# Mutational analysis of an antibody Fv designed against an MmcQ-like protein

The target was an MmcQ-like protein from the Bacteroidota/Chlorobiota group: MDIEQARELCLSLPQVEESFPFDDVTLVMKVAGKMFALIPLDSEKKVIALKCDPDRSEHLRMHYEGITGAFHMNKRHWNSVALDSDAPADLIARLIRHSYALVVSKLPKYIRTQPPFDGVQEEQLV

The starting binder was an antibody Fv: VH: QVQLVQSGAEVKKPGASVKVSCKASGYNFIVLILNWVRQATGQGLEWMGWMLQLFDLTGYAQKFQGRVTMTRNTSISTAYMELSSLRSEDTAVYYCARLLRPLRGLPDKYKTVWGQGTTVTVSS VL: QSVLTQPPSVSAAPGQKVTISCSGSSSNIGSYDVYWYQQLPGTAPKLLIYSNNKRPSGIPDRFSGSKSGTSATLGITGLQTGDEADYYCGTTEGRNGLGWVFGGGTKLTVL

Here is the predicted structure of the unmutated complex.
Amino acid sequence: MDIEQARELCLSLPQVEESFPFDDVTLVMKVAGKMFALIPLDSEKKVIALKCDPDRSEHLRMHYEGITGAFHMNKRHWNSVALDSDAPADLIARLIRHSYALVVSKLPKYIRTQPPFDGVQEEQLV
Amino acid sequence: QVQLVQSGAEVKKPGASVKVSCKASGYNFIVLILNWVRQATGQGLEWMGWMLQLFDLTGYAQKFQGRVTMTRNTSISTAYMELSSLRSEDTAVYYCARLLRPLRGLPDKYKTVWGQGTTVTVSS
Amino acid sequence: QSVLTQPPSVSAAPGQKVTISCSGSSSNIGSYDVYWYQQLPGTAPKLLIYSNNKRPSGIPDRFSGSKSGTSATLGITGLQTGDEADYYCGTTEGRNGLGWVFGGGTKLTVL
Repeated sequence: MDIEQARELCLSLPQVEESFPFDDVTLVMKVAGKMFALIPLDSEKKVIALKCDPDRSEHLRMHYEGITGAFHMNKRHWNSVALDSDAPADLIARLIRHSYALVVSKLPKYIRTQPPFDGVQEEQLV
Repeated sequence: QVQLVQSGAEVKKPGASVKVSCKASGYNFIVLILNWVRQATGQGLEWMGWMLQLFDLTGYAQKFQGRVTMTRNTSISTAYMELSSLRSEDTAVYYCARLLRPLRGLPDKYKTVWGQGTTVTVSS
Repeated sequence: QSVLTQPPSVSAAPGQKVTISCSGSSSNIGSYDVYWYQQLPGTAPKLLIYSNNKRPSGIPDRFSGSKSGTSATLGITGLQTGDEADYYCGTTEGRNGLGWVFGGGTKLTVL
């Protein structure tokens, strides 16, 4: 998977906004003003930083060399996922959706129970 | 070497449906987003929709909402576009395409790829 | 279901310069990058300009693009008979900028 594919997967989700809030080279994906993905564009190692359930994060990091704790972020909740590694592309795509679903799950109930978020299910959190 | 190869020409009567196939090679099909675009003879390009193969997730153009269905068979790396309730104005060449939107700071990646096109003729 | 507006045709002699305009709205060209496609007779479209003004590898520098507000322009200098084609502008709109919209096309004739 390349960075363009990872970006497109993020943008395929409802009401995703992309921006550069910190610098000119770190692409940030947000939903309802909350970050769910970060993509450093200038690094030699192509990675995406994603939120993940803490227990699942620990399992993933033990199983895949390409999945590590996110540097400079809360390692309990954020993983760095290498796009060209032992982590398969379909897993990375599901992890993008998982990060998005975690963020949506914490939105106010009157927002997350209405379109377009009413289709974001607990199974996407697995 | 990304390649998109489409099914052959079709002739249909008004009210019928057509299903055009697009076989992708040289790419990871399951995470591929494909667009469908049509072009009537002597007319411009008209976007029909996109599909992400892994999640069966689609975005259809409003004009085709309710008439277009995009599906896939991941085991043979093939996407499908089906257009129902055909009319004479649906006579066109139908393309599947990988339409990239490169972002600043990324390497110049011109992986924009068009299928060869599939001619669909709708006539009485 | 937006449509970008292009002139239906332009013409000029070999070696001359032409420009092709593309007019849209704040929801498409005003918000997203513009792309240009060349379509030779009987072929699929080919990417000519991306990100408003950038050329893919293999596209000569006599092809140029620009964007201002809700309009974009393709410039072609040093016209050759092989440039005779249809030219389309495209951009994105709608859900997260994933929907595409194209212009009606401009037929370039080299006389």

Residues were numbered sequentially along each chain. Binder residues were labelled HC (heavy chain) or LC (light chain), and target residues were left unprefixed. All structures and changes in binding were predicted computationally, and none was measured experimentally.

The site covered the target's N-terminal helix, a second helix around Ala89 to Arg97, and adjoining loop and strand residues. In CDR-H1, HC Val31 rested against Met1, Leu9 and Ala89, while CDR-H2 spanned both helices. CDR-H3 formed a salt bridge from HC Arg98 to Glu8 and placed HC Leu103 and HC Leu106 on a hydrophobic patch of Ile3, Leu27 and Leu41. CDR-L3 met the end of the first helix and the following loop. Each step was built on and compared with the baseline, the best design up to that point.

## Step 1: HC L106V

HC L106V scored below the baseline. In CDR-H3, HC Leu106 had lain against Ile3 and Leu41, which the shorter, β-branched valine may have been unable to reach. The variant could not be placed reliably on the target, so this remained an inference, and leucine was kept.

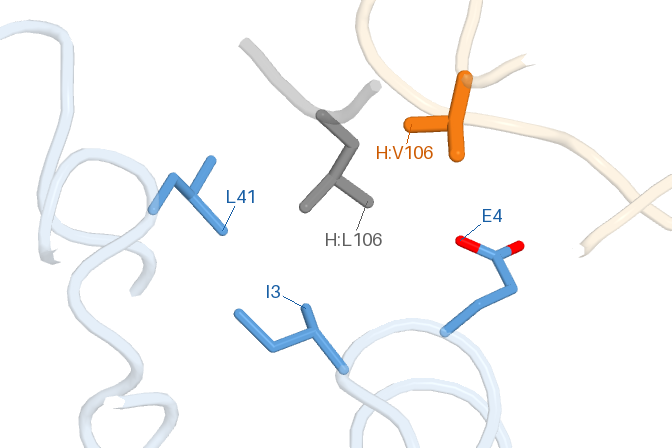
HC L106V overlaid on the baseline pose, with the old side chain in gray, the new one in orange, and target Ile3, Glu4 and Leu41 in blue. Throughout, dashed lines are the polar contacts of just the one model drawn; the text follows the consensus of the predictions, so the two can differ.

## Step 2: HC V31Y and HC P102G

With HC V31Y and HC P102G together, predicted binding was far weaker, and the pair was discarded. HC Val31 had contacted Met1, Leu9 and Ala89, whereas HC Pro102 in CDR-H3 had only grazed Glu4 and Arg7. One mutation added bulk and the other removed a backbone constraint, but their effects could not be separated, and the resulting pose was uncertain.

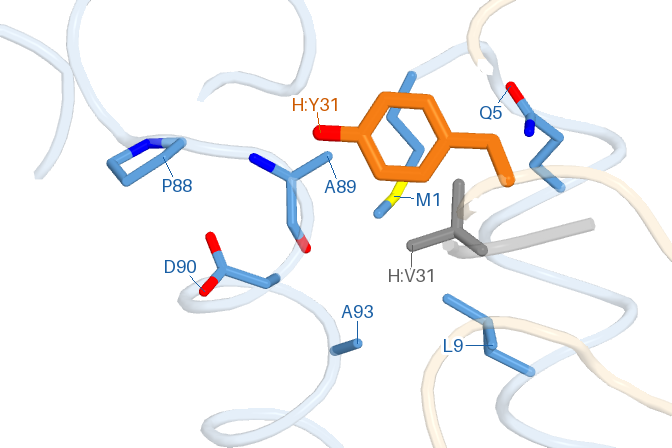
HC V31Y overlaid on the baseline pose, near target Met1, Gln5, Leu9 and Ala89.

## Step 3: HC F55L

HC F55L scored far below the baseline and was dropped. The CDR-H2 phenylalanine had covered Ala93, Arg94 and Arg97 on the second helix. No dependable pose emerged, but since leucine is also hydrophobic, the loss suggested a need for the ring's broad, flat surface.

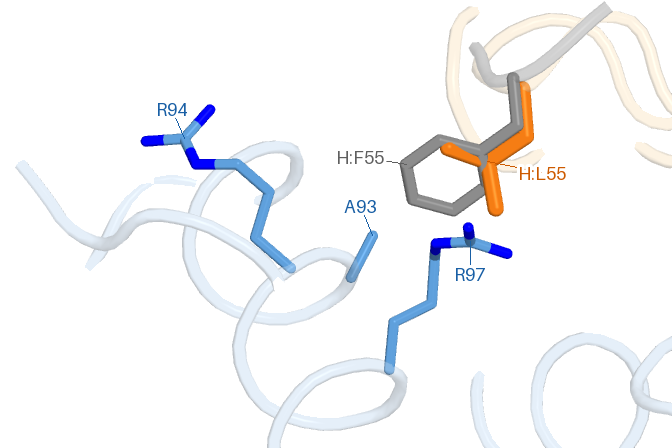
HC F55L beside target Ala93, Arg94 and Arg97.

## Step 4: HC L52I

HC L52I made predicted binding far weaker, so leucine stayed. This CDR-H2 residue had rested on Leu9. Isoleucine has the same size but branches closer to the backbone, which pointed to a strict shape requirement, although the model was too uncertain to show a clash.

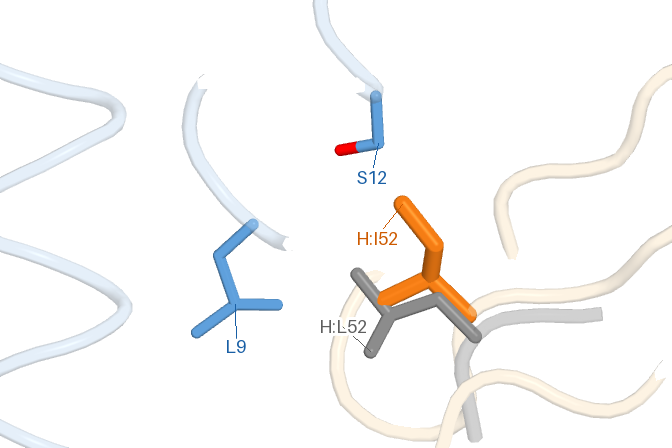
HC L52I beside target Leu9 and Ser12.

## Step 5: HC I30Y

HC I30Y scored about level with the baseline and was not adopted. In CDR-H1, HC Ile30 had only brushed Asp90, and the tyrosine found no consistent partner, as might be expected at the rim of an interface. Elsewhere, HC Arg104 gained a hydrogen bond to the Asp24 backbone, while LC Asn96 lost those to the backbones of Leu13 and Val16.

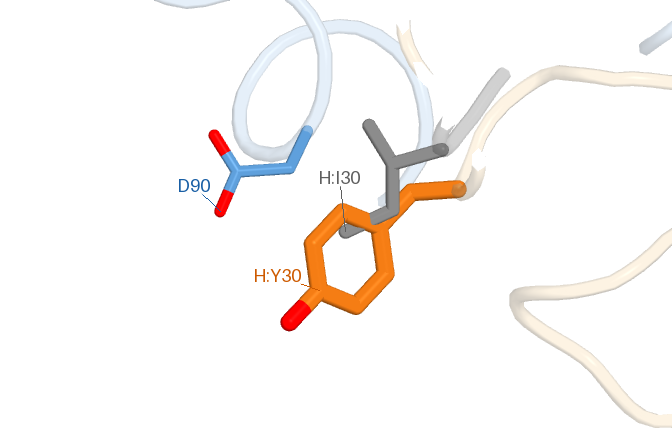
HC I30Y near target Asp90.

## Step 6: LC N96F

Predicted binding was weaker with LC N96F, and the baseline stood. The CDR-L3 asparagine had nestled against Leu11 and Val16 and hydrogen-bonded to their backbones and that of Leu13. A bulky ring may have fitted poorly against this exposed main chain, though its placement could not be established.

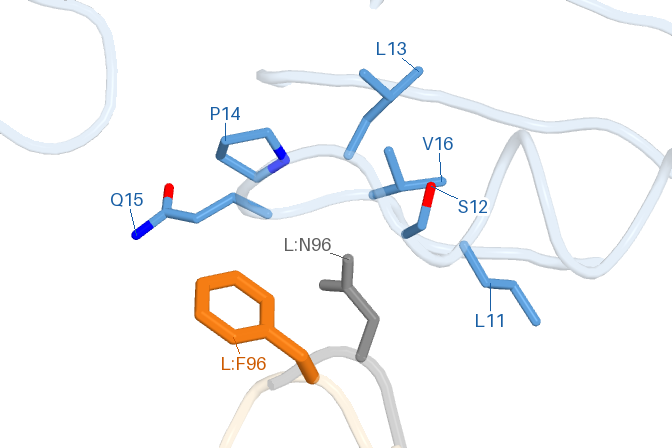
LC N96F beside target residues Leu11 to Val16.

## Step 7: HC W50Y

HC W50Y scored below the baseline and was set aside. HC Trp50 in CDR-H2 had covered Ser12 at the end of the first helix. The smaller tyrosine ring may have filled that space less completely, but there was no trustworthy pose to confirm this.

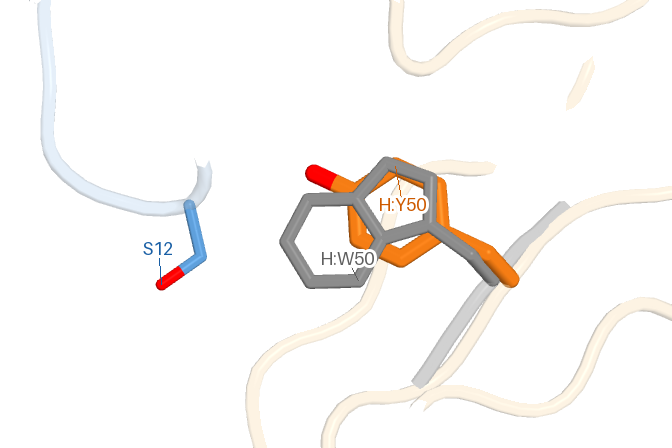
HC W50Y beside target Ser12.

## Step 8: HC V31A

After HC V31A, predicted binding was far weaker, and valine was retained. HC Val31 had bridged the two helices through Leu9 and Ala89 while also touching Met1. The variant's contacts were unresolved, but alanine probably left this nonpolar space underfilled.

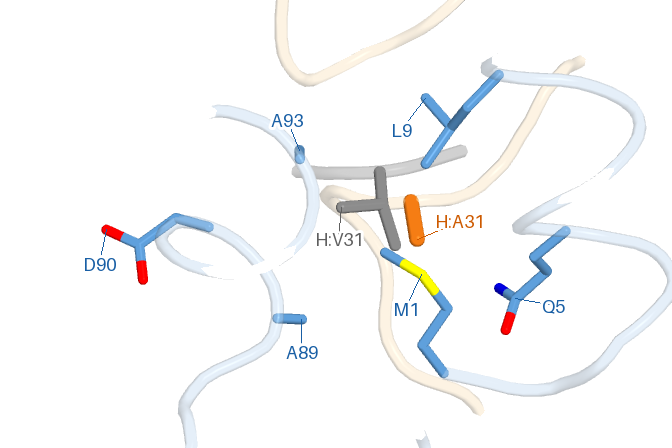
HC V31A among target Met1, Gln5, Leu9 and Ala89.

## Step 9: HC F55Q and LC L98H

The combination of HC F55Q and LC L98H scored far below the baseline and was rejected. Both mutations put polar groups where hydrophobic ones had packed: HC Phe55 against Ala93, Arg94 and Arg97, and LC Leu98 of CDR-L3 against Leu11 and Ser12. The complex was not modelled with confidence. Step 3 suggested that losing the phenylalanine could suffice, leaving the histidine's effect unknown.

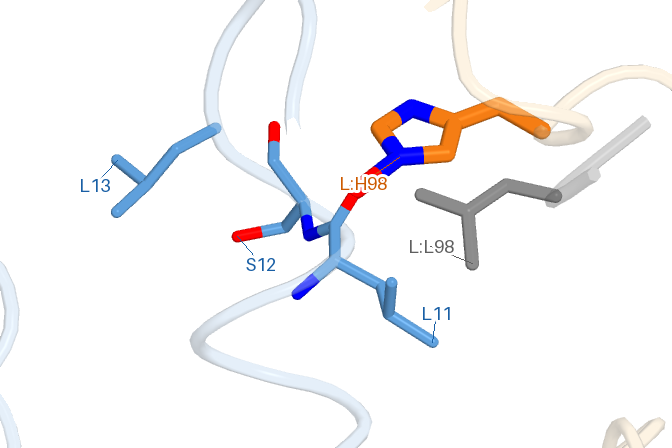
LC L98H beside target Leu11, Ser12 and Leu13.

## Step 10: HC K109R

HC K109R gave weaker predicted binding despite conserving the charge, and lysine was kept. This CDR-H3 residue had made no stable target contact, and the variant had no reliable pose, so the contacts did not explain the result.

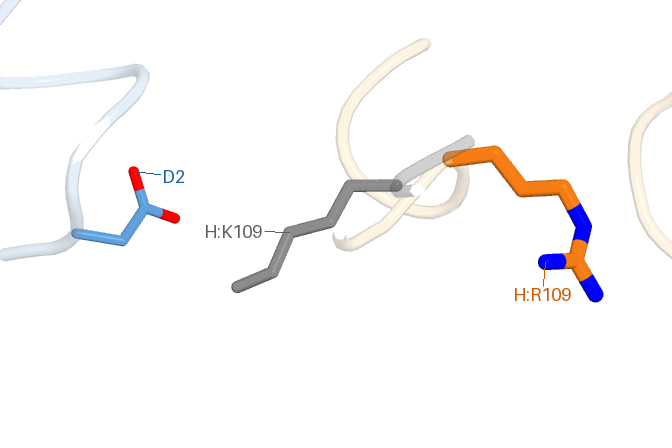
HC K109R near target Asp2.

## Step 11: LC R95Q and LC N96Y

Together, LC R95Q and LC N96Y scored below the baseline, and neither was retained. LC Arg95 had only skimmed Pro14, whereas LC Asn96 had fitted closely against the backbone from Leu11 to Val16. As in step 6, an aromatic ring may have been hard to accommodate, but the pose was uncertain and the lost charge could also have contributed.

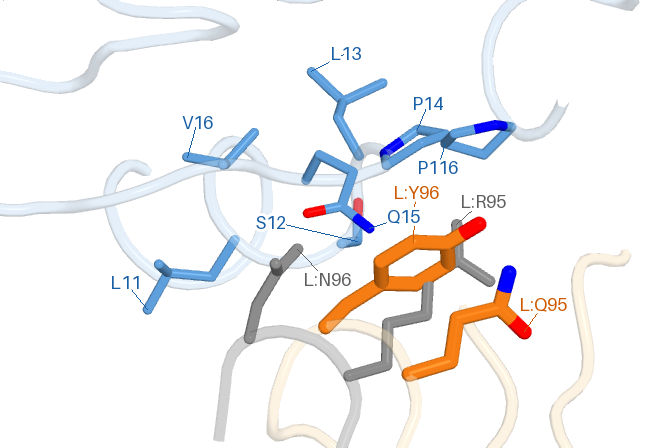
LC R95Q and LC N96Y near target residues Leu11 to Val16 and Pro116.

## Step 12: HC D108P

HC D108P scored above the baseline and replaced it. Neither side chain held a lasting contact with the target, so proline may have acted indirectly, by constraining CDR-H3 or removing a negative charge near an acidic surface. HC Arg104 gained a hydrogen bond to the Asp24 backbone, and HC Lys109 settled against Asp2. Meanwhile, HC Leu106 left Ile3, and LC Asn96 lost its bonds to the Leu13 and Val16 backbones.

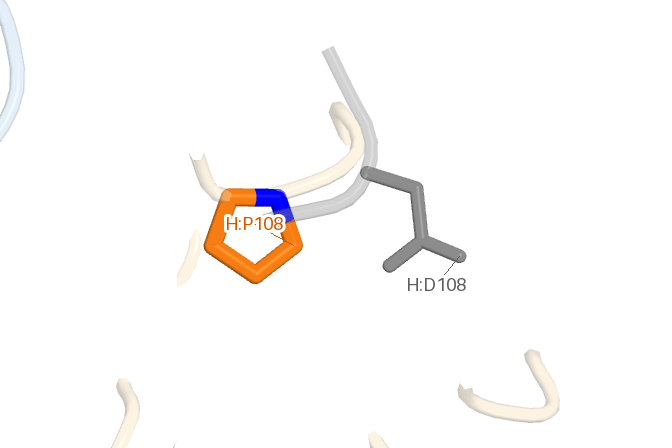
HC D108P, with the previous binder overlaid on the new pose and no target residue close enough to be drawn.

## Step 13: HC L54Y and HC L106Y

Predicted binding was stronger with HC L54Y and HC L106Y, and both were carried forward. In the baseline, HC Leu54 of CDR-H2 had only grazed Ala93, and HC Leu106 no longer had a steady partner. HC Tyr54 lay against Asp90, Ala93 and Arg94, while HC Tyr106 lightly touched Ile3, Glu4, Leu41 and Lys46.

Elsewhere, HC Val31 gained contact with Gln5 and HC Phe55 with Leu9, and HC Lys109 exchanged its packing on Asp2 for a salt bridge. HC Leu103 lost a backbone hydrogen bond to Glu4, and LC Leu98 lost its packing on Ser12. Fuller coverage of the second helix was a plausible cause of the gain, but neither mutation was tested alone.

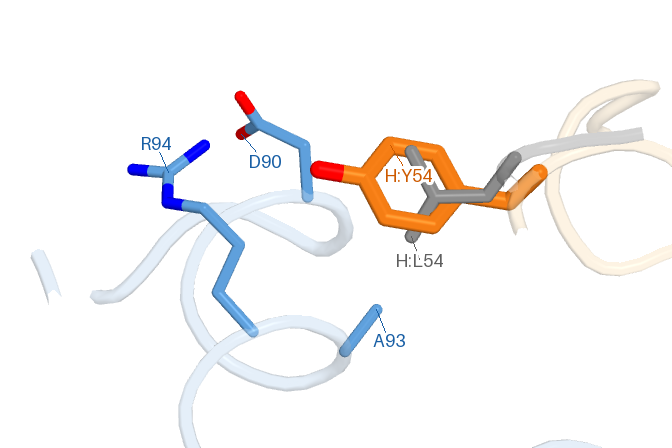
HC L54Y beside target Asp90, Ala93 and Arg94.

## Step 14: HC V31Y

On its own, HC V31Y scored far above the baseline and was adopted. Valine had by now contacted only Gln5 and Leu9, whereas tyrosine also reached Met1 and Ala89. HC Leu32 gained packing on Gln5 and Glu8, and HC Ile33 a backbone hydrogen bond to Glu8, although HC Tyr27 lost its hydrogen bond and packing with Gln5.

The ring probably filled the space between the helices better, consistent with the loss seen for alanine. The opposite outcome in step 2 could have reflected either the accompanying HC P102G or the earlier baseline.

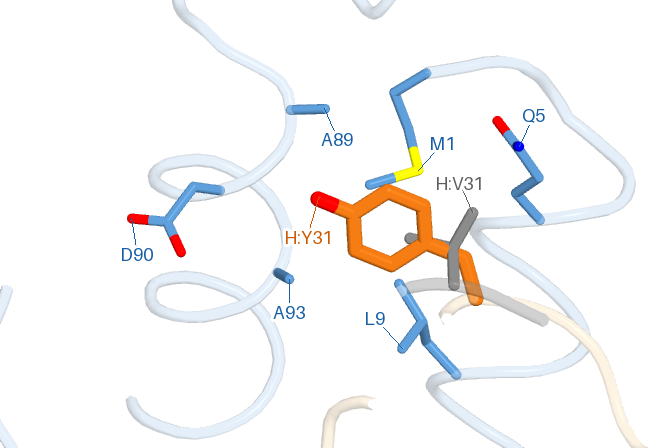
HC V31Y among target Met1, Gln5, Leu9 and Ala89.

## Step 15: HC L103I

HC L103I left predicted binding essentially unchanged, and leucine was retained. Isoleucine preserved the CDR-H3 contacts with Arg7, Leu27 and Leu41 and added Glu4, while HC Tyr106 gained packing on Leu41. This patch appeared to accept either branching pattern, unlike the surface beneath HC Leu52.

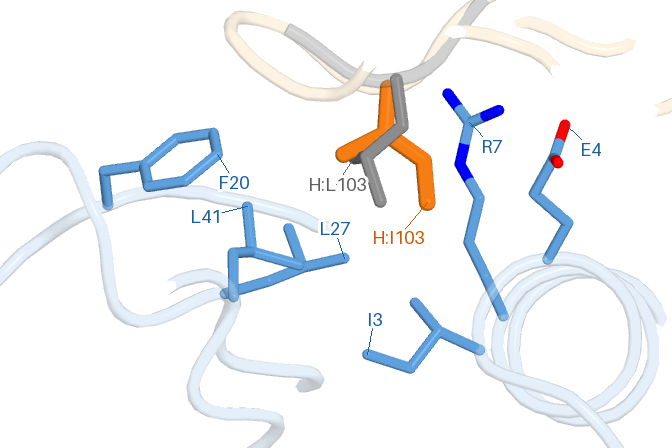
HC L103I among target Glu4, Arg7, Leu27 and Leu41.

## Step 16: LC R95G

LC R95G scored about the same as the baseline and was not carried forward. In this baseline, LC Arg95 had lain along Gln15 and Glu17, forming a hydrogen bond and a salt bridge respectively, whereas glycine merely brushed Val16 and Glu17. HC Arg101 gained a salt bridge to Glu18, HC Leu32 lost its packing on Glu8, and LC Asn96 lost its bond to the Leu11 backbone. The lost interactions may have contributed little or been offset by the new one.

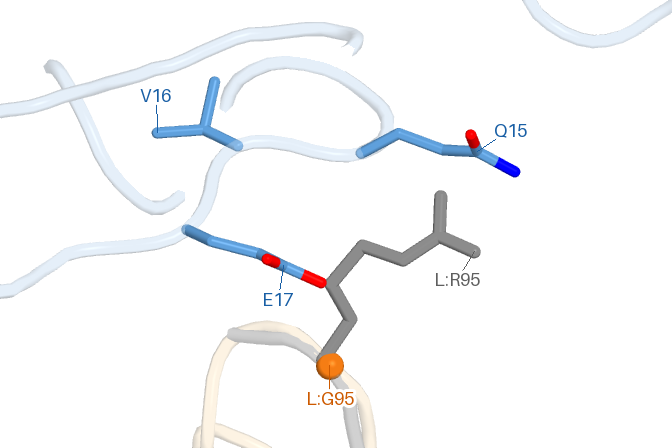
LC R95G beside target Gln15, Val16 and Glu17.

## The design with HC V31Y, L54Y, L106Y and D108P

The best design came from step 14 and scored far above the start, with a confidently predicted interface: VH: QVQLVQSGAEVKKPGASVKVSCKASGYNFIYLILNWVRQATGQGLEWMGWMLQYFDLTGYAQKFQGRVTMTRNTSISTAYMELSSLRSEDTAVYYCARLLRPLRGYPPKYKTVWGQGTTVTVSS VL: QSVLTQPPSVSAAPGQKVTISCSGSSSNIGSYDVYWYQQLPGTAPKLLIYSNNKRPSGIPDRFSGSKSGTSATLGITGLQTGDEADYYCGTTEGRNGLGWVFGGGTKLTVL

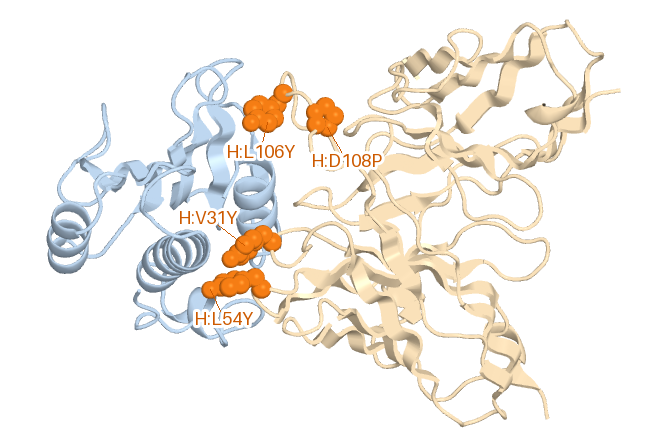
The whole final complex, with the target in pale blue, the binder in pale orange, and the side chains changed by HC V31Y, L54Y, L106Y and D108P as orange spheres.

## What the predictions favored

The predictions favored large, well-fitted side chains across the two helices: tyrosine at HC 31 between them, tryptophan at HC 50 over Ser12, leucine at HC 52 on Leu9, and phenylalanine at HC 55 against Ala93 and Arg97. Tyrosines at HC 54 and HC 106 were favored as a pair. In CDR-H3, proline was preferred to aspartate at HC 108, and either leucine or isoleucine at HC 103 suited Leu27 and Leu41.

Basic residues met the target's acidic groups in the final model, with HC Arg98 and HC Arg101 on Glu8, HC Arg104 on Asp24, and HC Lys109 on Asp2, although these salt bridges were not tested individually.

The predictions argued against smaller side chains at HC 31, HC 50 and HC 55, β-branched replacements at HC 52 and HC 106, arginine at HC 109, and aromatic rings at LC 96.